The starting design was an antibody Fv modelled against an antibiotic biosynthesis monooxygenase from the Terrabacteria group, where it lay across helices and their adjoining loops.

Target sequence: MMVLARIRQGDEEQFEAAYAEVTAKVAGTPGHIRDELLRPTADDDRYILLSEWENTAAFLAWEDAPIHKQTTTPLRPYWAGAVERNIHEVAYSLKEI

Starting design: VH: EVQLEQSGAELMKPGASVKISCKATGYIFTRFFIEWIKQRPGHSLEWIGEIFPLTGRTYYNEKVKGKVTFTADASSNTAYMQLSSLTSEDSAVYYCARLNGLGHYWGQGTTLTVSS VL: DIELTQSPATLSVTPGDSVSLSCRASQSVGIYLHWYQQKSHESPRLLIKYASTLQSGIPSRFSGSGSGTDFTLSINSVETEDFGVYFCQQSHHLPKTFGGGTKLDIK

Here is the predicted structure of the unmutated complex.
């Protein structure tokens, strides 16, 4: 799962701290693997919120639970405009053991 | 090793205030919520609320709003719970805890006795 | 608030017996239901998280089942160290809430 969002100028540190709060709540949820927050670089002005889950059903089960809205509320004040939400499946991954 | 060490037992008079501490070791203090739980003698556990030390953001059980204040000091890795306007109903063991899917860790508890 | 009703309030058994403890939620909590053991003068100890996942370090004689509103903690062949109070706790809705407890006692 991937969310692309512009953050209000000057609020970047506060947003990243709010993201840390959200990940502390999500960590260890059944089916959850990891979360990553990607800062924009010179080629894009959007943050990317990556959330990796074992499968789409596990993510959607969490997203549909009442706790999801309560958990993600701290992020909402920082959006600068529309937010794009996309679900992709990992087709290939290479990691050392 | 994650450890939560709480301050010692307190004997207080009605109307007073008390501050209970919870010192965290063995993990990055600012990356996890600290939660507070009350247990009166012979009763079940009651969730009081939580604080995220990085932001100082707090969430309180509505039943204890106005009674309780959470703070956290990142420089000392210590969370605090202050109880005000104490009554006999506040007599309990209070736990701090770090509770998420990665692990559940509890302090040893702090006994508060409010007696006239 | 979500009310968790545990039954029975007290259960007396002989070591070696197998037992089941019940927790019923007043509305669905999905799988966000956890089980704790608390011995006299001690902090609670997590046994089962997310209805059925055994916590690391907990003996395999403990197991959990259920989803939604009805949950069961099972102890296969109770040992003397298992006596104490067992609580269920939900994390699906704020505020988090605990059941009233089941005391597991020696018969």
């Amino acid at each position: 799962m991937m969310v692309l969002a512009r953050i209000r100028q000057g609020d970047e540190e506060q947003f990243e701290a709010a993201y840390a709060e959200v990940t502390a709540k999500v960590a260890g949820t059944p089916g959850h693997i990891r979360d990553e927050l990607l800062r924009p670089t010179a080629d894009d002005d959007r943050y990317i919120l990556l959330s990796e889950w074992e499968n789409t059903a596990a993510f959607l089960a969490w997203e549909d639970a009442p706790i999801h809205k309560q958990t993600t509320t701290p992020l909402r004040p920082y959006w600068a405009g529309a937010v794009e939400r996309n679900i992709h499946e990992v087709a290939y991954s290479l990691k050392e053991i | 090793e994650v450890q939560l060490e709480q301050s010692g037992a307190e004997l207080m008079k009605p109307g007073a205030s008390v501050k209970i501490s919870c010192k965290a070791t063995g993990y990055i203090f600012t990356r996890f919520f600290i939660e507070w739980i009350k247990q009166r003698p012979g009763h079940s556990l009651e969730w009081i609320g939580e604080i995220f030390p990085l932001t100082g953001r707090t969430y309180y059980n509505e039943k204890v709003k106005g009674k309780v204040t959470f703070t956290a000091d990142a420089s000392s890795n210590t969370a605090y719970m202050q109880l005000s306007s104490l009554t006999s109903e506040d007599s309990a063991v209070y736990y701090c805890a770090r509770l998420n899917g990665l692990g559940h860790y509890w302090g040893q508890g702090t006994t508060l006795t409010v007696s006239s | 608030d979500i009310e968790l009703t545990q039954s029975p309030a007290t259960l007396s058994v002989t070591p070696g017996d197998s037992v089941s403890l019940s927790c019923r939620a007043s509305q669905s909590v999905g799988i966000y239901l956890h089980w704790y053991q608390q011995k006299s003068h001690e902090s609670p100890r997590l046994l089962i998280k997310y209805a059925s996942t055994l916590q690391s370090g907990i003996p395999s004689r403990f197991s959990g089942s259920g989803s939604g509103t009805d949950f069961t903690l099972s102890i296969n062949s109770v040992e003397t160290e298992d006596f104490g109070v067992y609580f269920c706790q939900q994390s699906h809705h704020l505020p988090k809430t605990f059941g009233g407890g089941t005391k597991l006692d020696i018969k």

Residues of the heavy chain (HC), light chain (LC) and target were numbered sequentially along each chain. HC F33, F52, L54 and T55 covered the helical face formed by target A17, A20, E21, A24 and K25. HC R57 formed a salt bridge with target E21, which also took a hydrogen bond from HC Y59, and HC E50 paired with target K25. CDR-H3 met the target backbone at A24 and A27, while the LC rested on target P30, P66 and Q70. All structures and outcomes were computed rather than measured, with each change judged by how a structure predictor scored the interface.

The first trial made the change HC G101A in CDR-H3, where the glycine shared a backbone hydrogen bond with target A27. The variant ranked worse. The alanine lay against target G28, but the bond to A27 was gone, as was that from HC N100 to the backbone of target A24. Even a methyl group seemed to disturb the close approach of the two backbones.

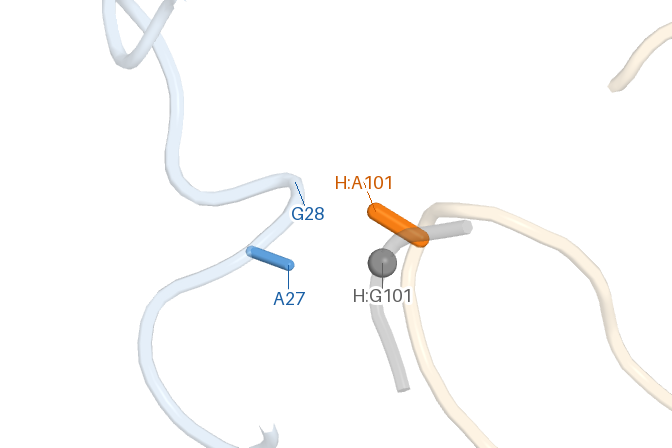
HC G101A beside target A27 and G28, with the old residue in gray, the new in orange and the target residues in blue. In every panel, a dashed line is a polar contact in that particular model; the discussion ignores those that don't recur across predictions.

The second trial, HC G101V/LC H93R, altered the same glycine along with a CDR-L3 histidine that touched target P66. The modelled interaction got weaker, and the Fv could not be placed reliably. A branched valine may have crowded the target loop, although its effect could not be separated from that of the arginine.

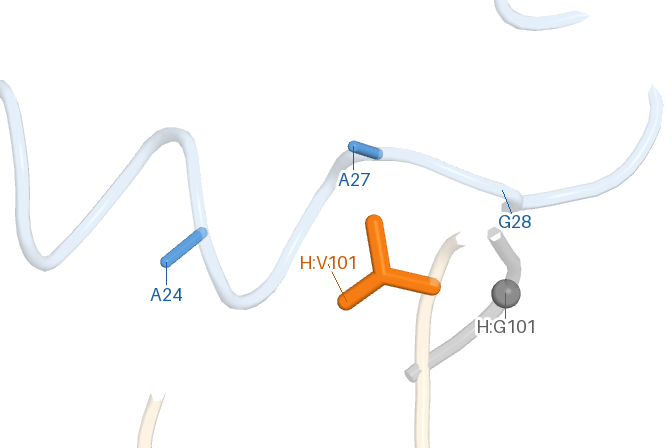
HC G101V with target A24, A27 and G28.

HC F52K/T55K put two lysines into CDR-H2, where the phenylalanine had covered target A20, E21 and A24 and the threonine had touched target A17. The predicted loss was large, and no dependable pose emerged. Flexible, charged side chains were probably a poor match for this alanine-rich surface, though neither change was tested alone.

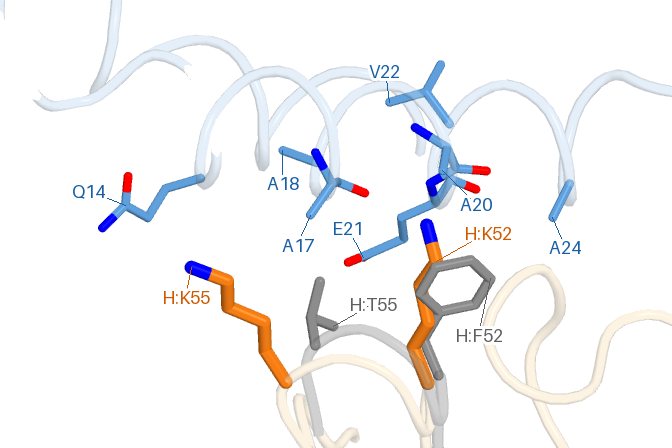
HC F52K/T55K laid onto the earlier design's pose, near target A17, A20, E21 and A24.

In HC R57N/G101R, the changes fell on the CDR-H2 arginine paired with target E21 and the glycine bonded to target A27. This design was far inferior by the score, and its placement was uncertain. Removal of the salt bridge, added bulk in CDR-H3 or both could have been responsible.

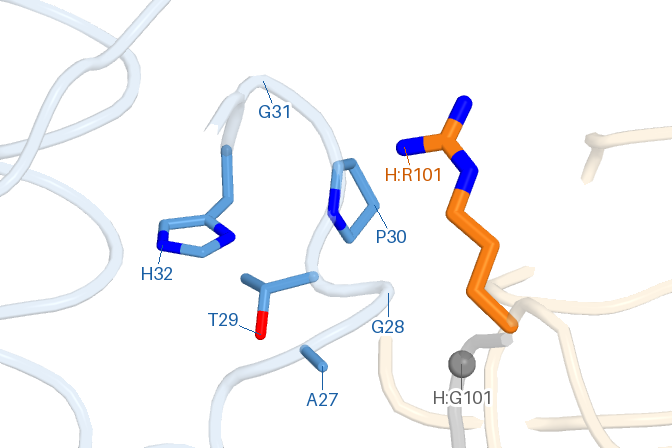
HC G101R beside the target stretch from A27 to H32.

The fifth trial changed only the arginine that met target E21, reversing its charge with HC R57E. It ranked far worse and gave no trustworthy contacts. The likely cause was that an attractive pair had been exchanged for two carboxylates that would repel each other.

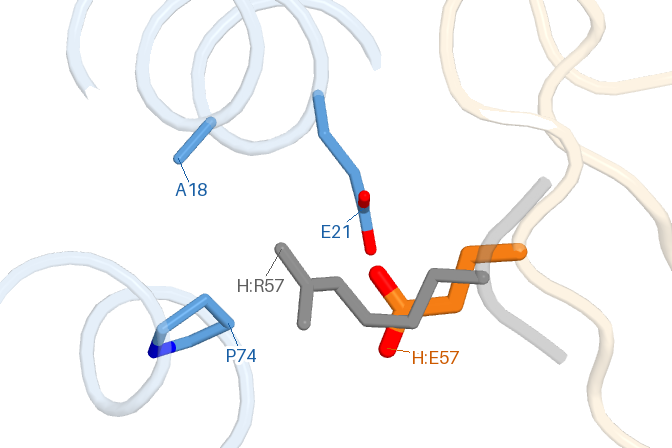
HC R57E with target A18, E21 and P74.

LC Y32F removed the hydroxyl from a CDR-L1 tyrosine that only grazed target T29, W62 and A65. The ranking was essentially unchanged, and the tyrosine was kept. Phenylalanine still brushed target W62 and A65, suggesting that the hydroxyl contributed little at this edge of the interface.

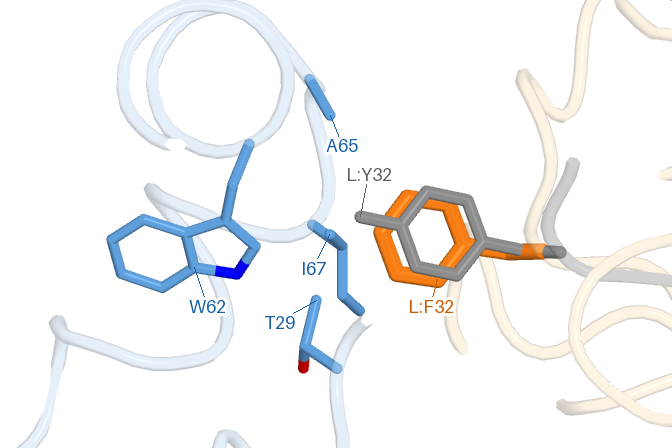
LC Y32F among target T29, W62, A65 and I67.

LC L94I exchanged a CDR-L3 leucine, which rested against target Q70, for its isomer. There was no clear predicted gain or loss, so the change was not adopted. Isoleucine made the same contact, and the position appeared to tolerate either branching pattern.

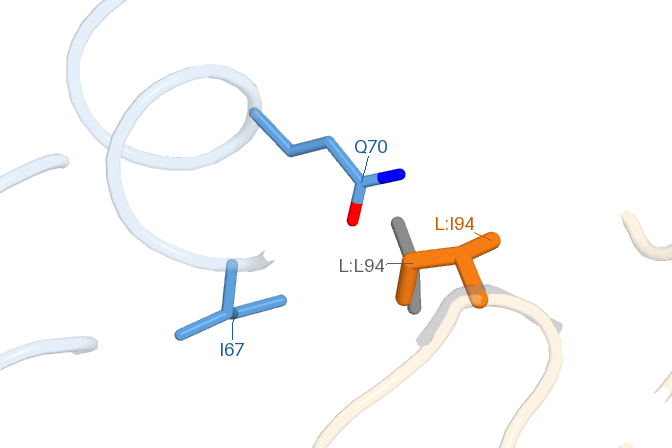
LC L94I near target I67 and Q70.

The eighth trial, HC E50V, replaced the CDR-H2 glutamate that formed a salt bridge with target K25. The modelled interaction became much weaker, with no well-defined arrangement of the complex. Valine could neither reach as far nor balance the charge, and presumably left the lysine without a partner.

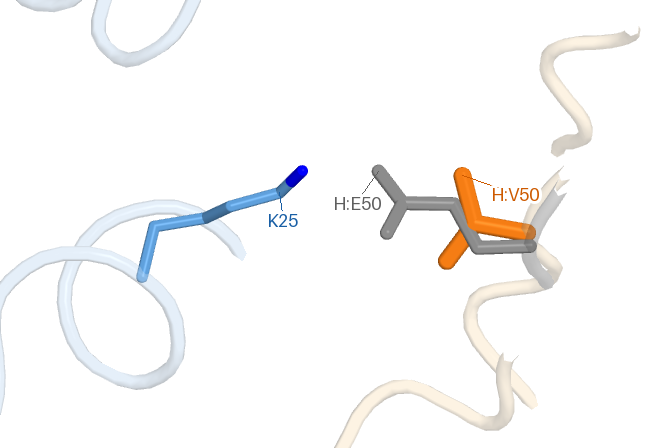
HC E50V laid onto the earlier design's pose, with target K25.

With the starting sequence still the best design so far, LC H92S shortened a CDR-L3 residue that lay against target P66. The result was a predicted gain, and the change was carried forward. In place of the contact with the proline, the serine formed a backbone-to-backbone hydrogen bond with target I67. Because this bond did not involve the hydroxyl, the benefit probably came from a smaller side chain letting the main chain settle against the target.

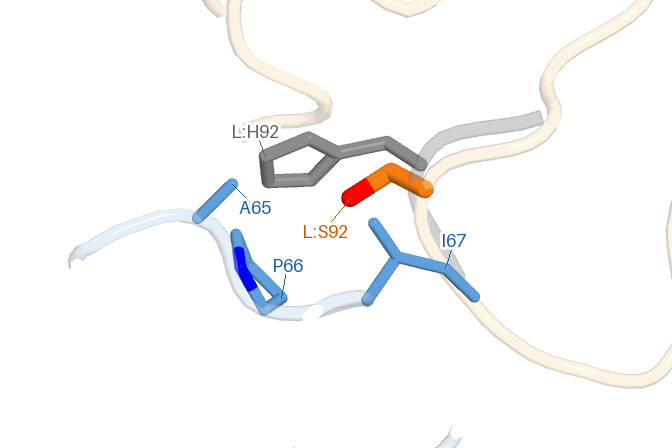
LC H92S alongside target A65, P66 and I67.

On this new background, LC Y50L replaced a CDR-L2 tyrosine in contact with target T29 and P30. The variant was inferior by the score. Leucine retained only the contact with target P30, and the bond between LC S92 and target I67 disappeared. The broad ring, a common partner for proline, may have helped to position the LC as a whole.

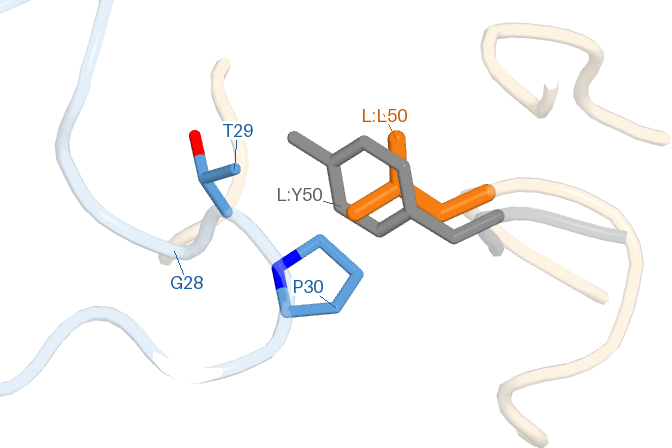
LC Y50L at target G28, T29 and P30.

HC F52I kept a hydrophobic residue where phenylalanine had spanned target A20, E21 and A24. It ranked far worse than the best design so far, and the prediction offered no reliable pose. Hydrophobicity alone was apparently insufficient: a flat ring could probably cover the small alanines in a way that a branched chain could not.

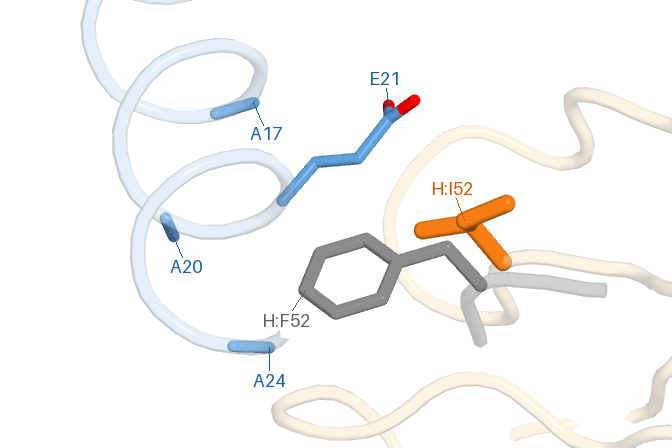
HC F52I facing target A17, A20, E21 and A24.

The twelfth trial, HC F52Y/L102M, added a hydroxyl to that ring and replaced the CDR-H3 leucine lying on target A27 and G28. Together they gave a predicted loss. The tyrosine preserved the ring's contacts and added a hydrogen bond to the backbone of target A20, and LC Y50 gained contact with target G28, which the methionine only skimmed. However, the bonds from HC N100, HC G101 and LC L94 to target A24, A27 and Q70, respectively, were lost. Either change could have shifted the fit, and the new bond apparently did not make up for the disruption.

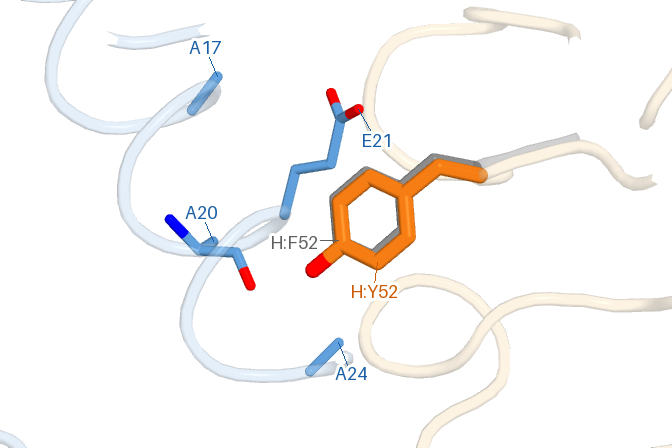
HC F52Y with target A17, A20, E21 and A24.

HC G101R was then tried alone, at the glycine whose backbone bonded to target A27. A large predicted loss followed, and the Fv had no secure placement. This change was therefore damaging even with HC R57 intact. With the alanine and valine variants, it suggested that the loop needed either the small size of glycine or its backbone freedom.

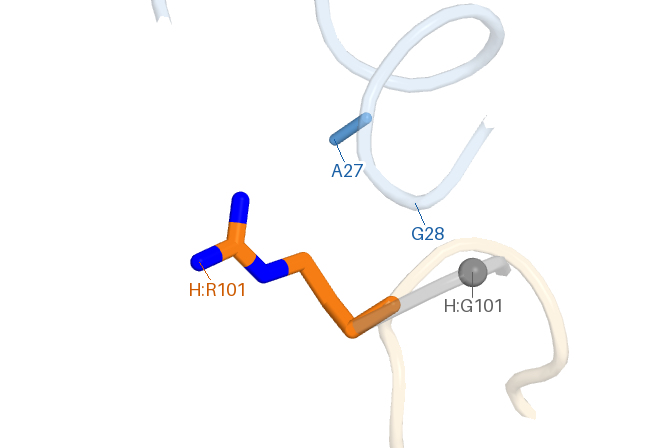
HC G101R next to target A27 and G28.

LC Y50V put a short, branched residue in place of the tyrosine over target T29 and P30. The modelled interaction weakened. Like leucine, valine kept contact with target P30 alone, and LC S92 again lost its bond to target I67, consistent with a smaller aliphatic group supporting the LC less well.

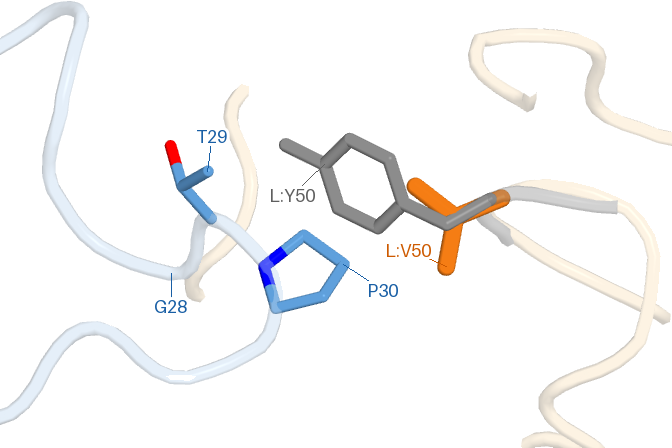
LC Y50V beside target G28, T29 and P30.

HC P53T/LC P95Q replaced prolines in CDR-H2 and CDR-L3, neither of which touched the target consistently. The variant was superior by the score and became the best design so far. The new residues made no steady contact either. Elsewhere, LC H93 reached target Q70, HC T55 left target A17, LC Y50 left target T29, and LC K96 came near the like-charged target K25. These mixed shifts did not explain the gain. Removing a proline may have let a loop adjust, but neither change could be credited separately.

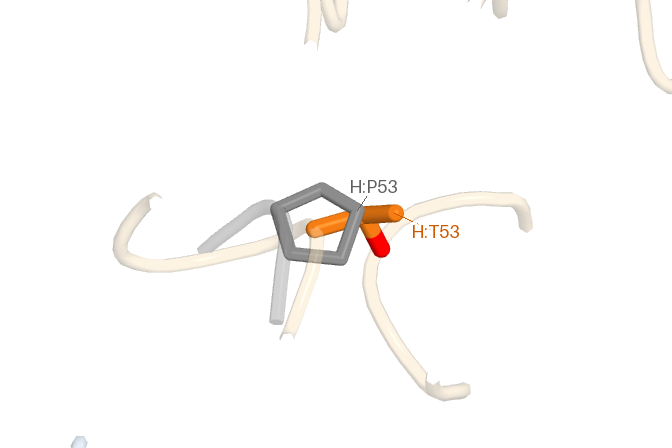
HC P53T, with no target residue near enough to be drawn.

With both changes retained, LC Y50H substituted a smaller, more polar ring for the tyrosine on target P30. It ranked worse. Histidine still met the proline, but the distant contact between HC L54 and target A17 was lost. Since leucine, valine and histidine all touched target P30 and all fell short, the larger surface of tyrosine seemed to matter.

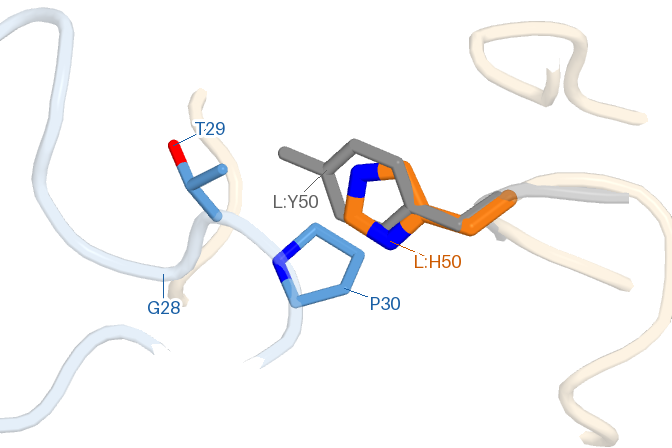
LC Y50H near target G28, T29 and P30.

The best design overall carried HC P53T/LC H92S/LC P95Q. It ranked far better than the starting design, and its interface was predicted with moderate confidence.

Final design: VH: EVQLEQSGAELMKPGASVKISCKATGYIFTRFFIEWIKQRPGHSLEWIGEIFTLTGRTYYNEKVKGKVTFTADASSNTAYMQLSSLTSEDSAVYYCARLNGLGHYWGQGTTLTVSS VL: DIELTQSPATLSVTPGDSVSLSCRASQSVGIYLHWYQQKSHESPRLLIKYASTLQSGIPSRFSGSGSGTDFTLSINSVETEDFGVYFCQQSSHLQKTFGGGTKLDIK

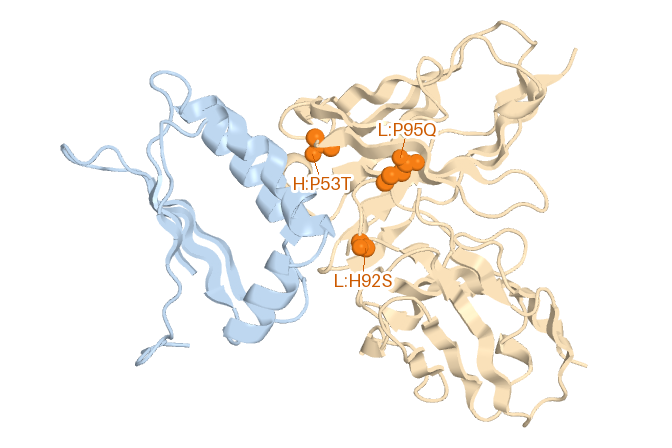
The whole final complex, with the target in pale blue, the binder in pale orange and the side chains that differ from the start as orange spheres.

Taken together, the predictions favored a binder that covered the target helix from A17 to K25 with aromatic rings at HC 33 and 52 and matched its charges, with glutamate at HC 50 for target K25 and arginine at HC 57, supported by HC Y59, for target E21. Along the following target loop, they favored glycine at HC 101, with the CDR-H3 hydrogen bonds to the target backbone intact, and tyrosine at LC 50 over target P30. Near target I67, the small serine was preferred to histidine at LC 92, while LC 32 accepted either tyrosine or phenylalanine and LC 94 either leucine or isoleucine. Threonine at HC 53 and glutamine at LC 95 were favored as a pair, despite making no steady contact. The predictions argued against adding a side chain at HC 101, giving up the ring at HC 52, shrinking LC 50 or breaking either salt bridge.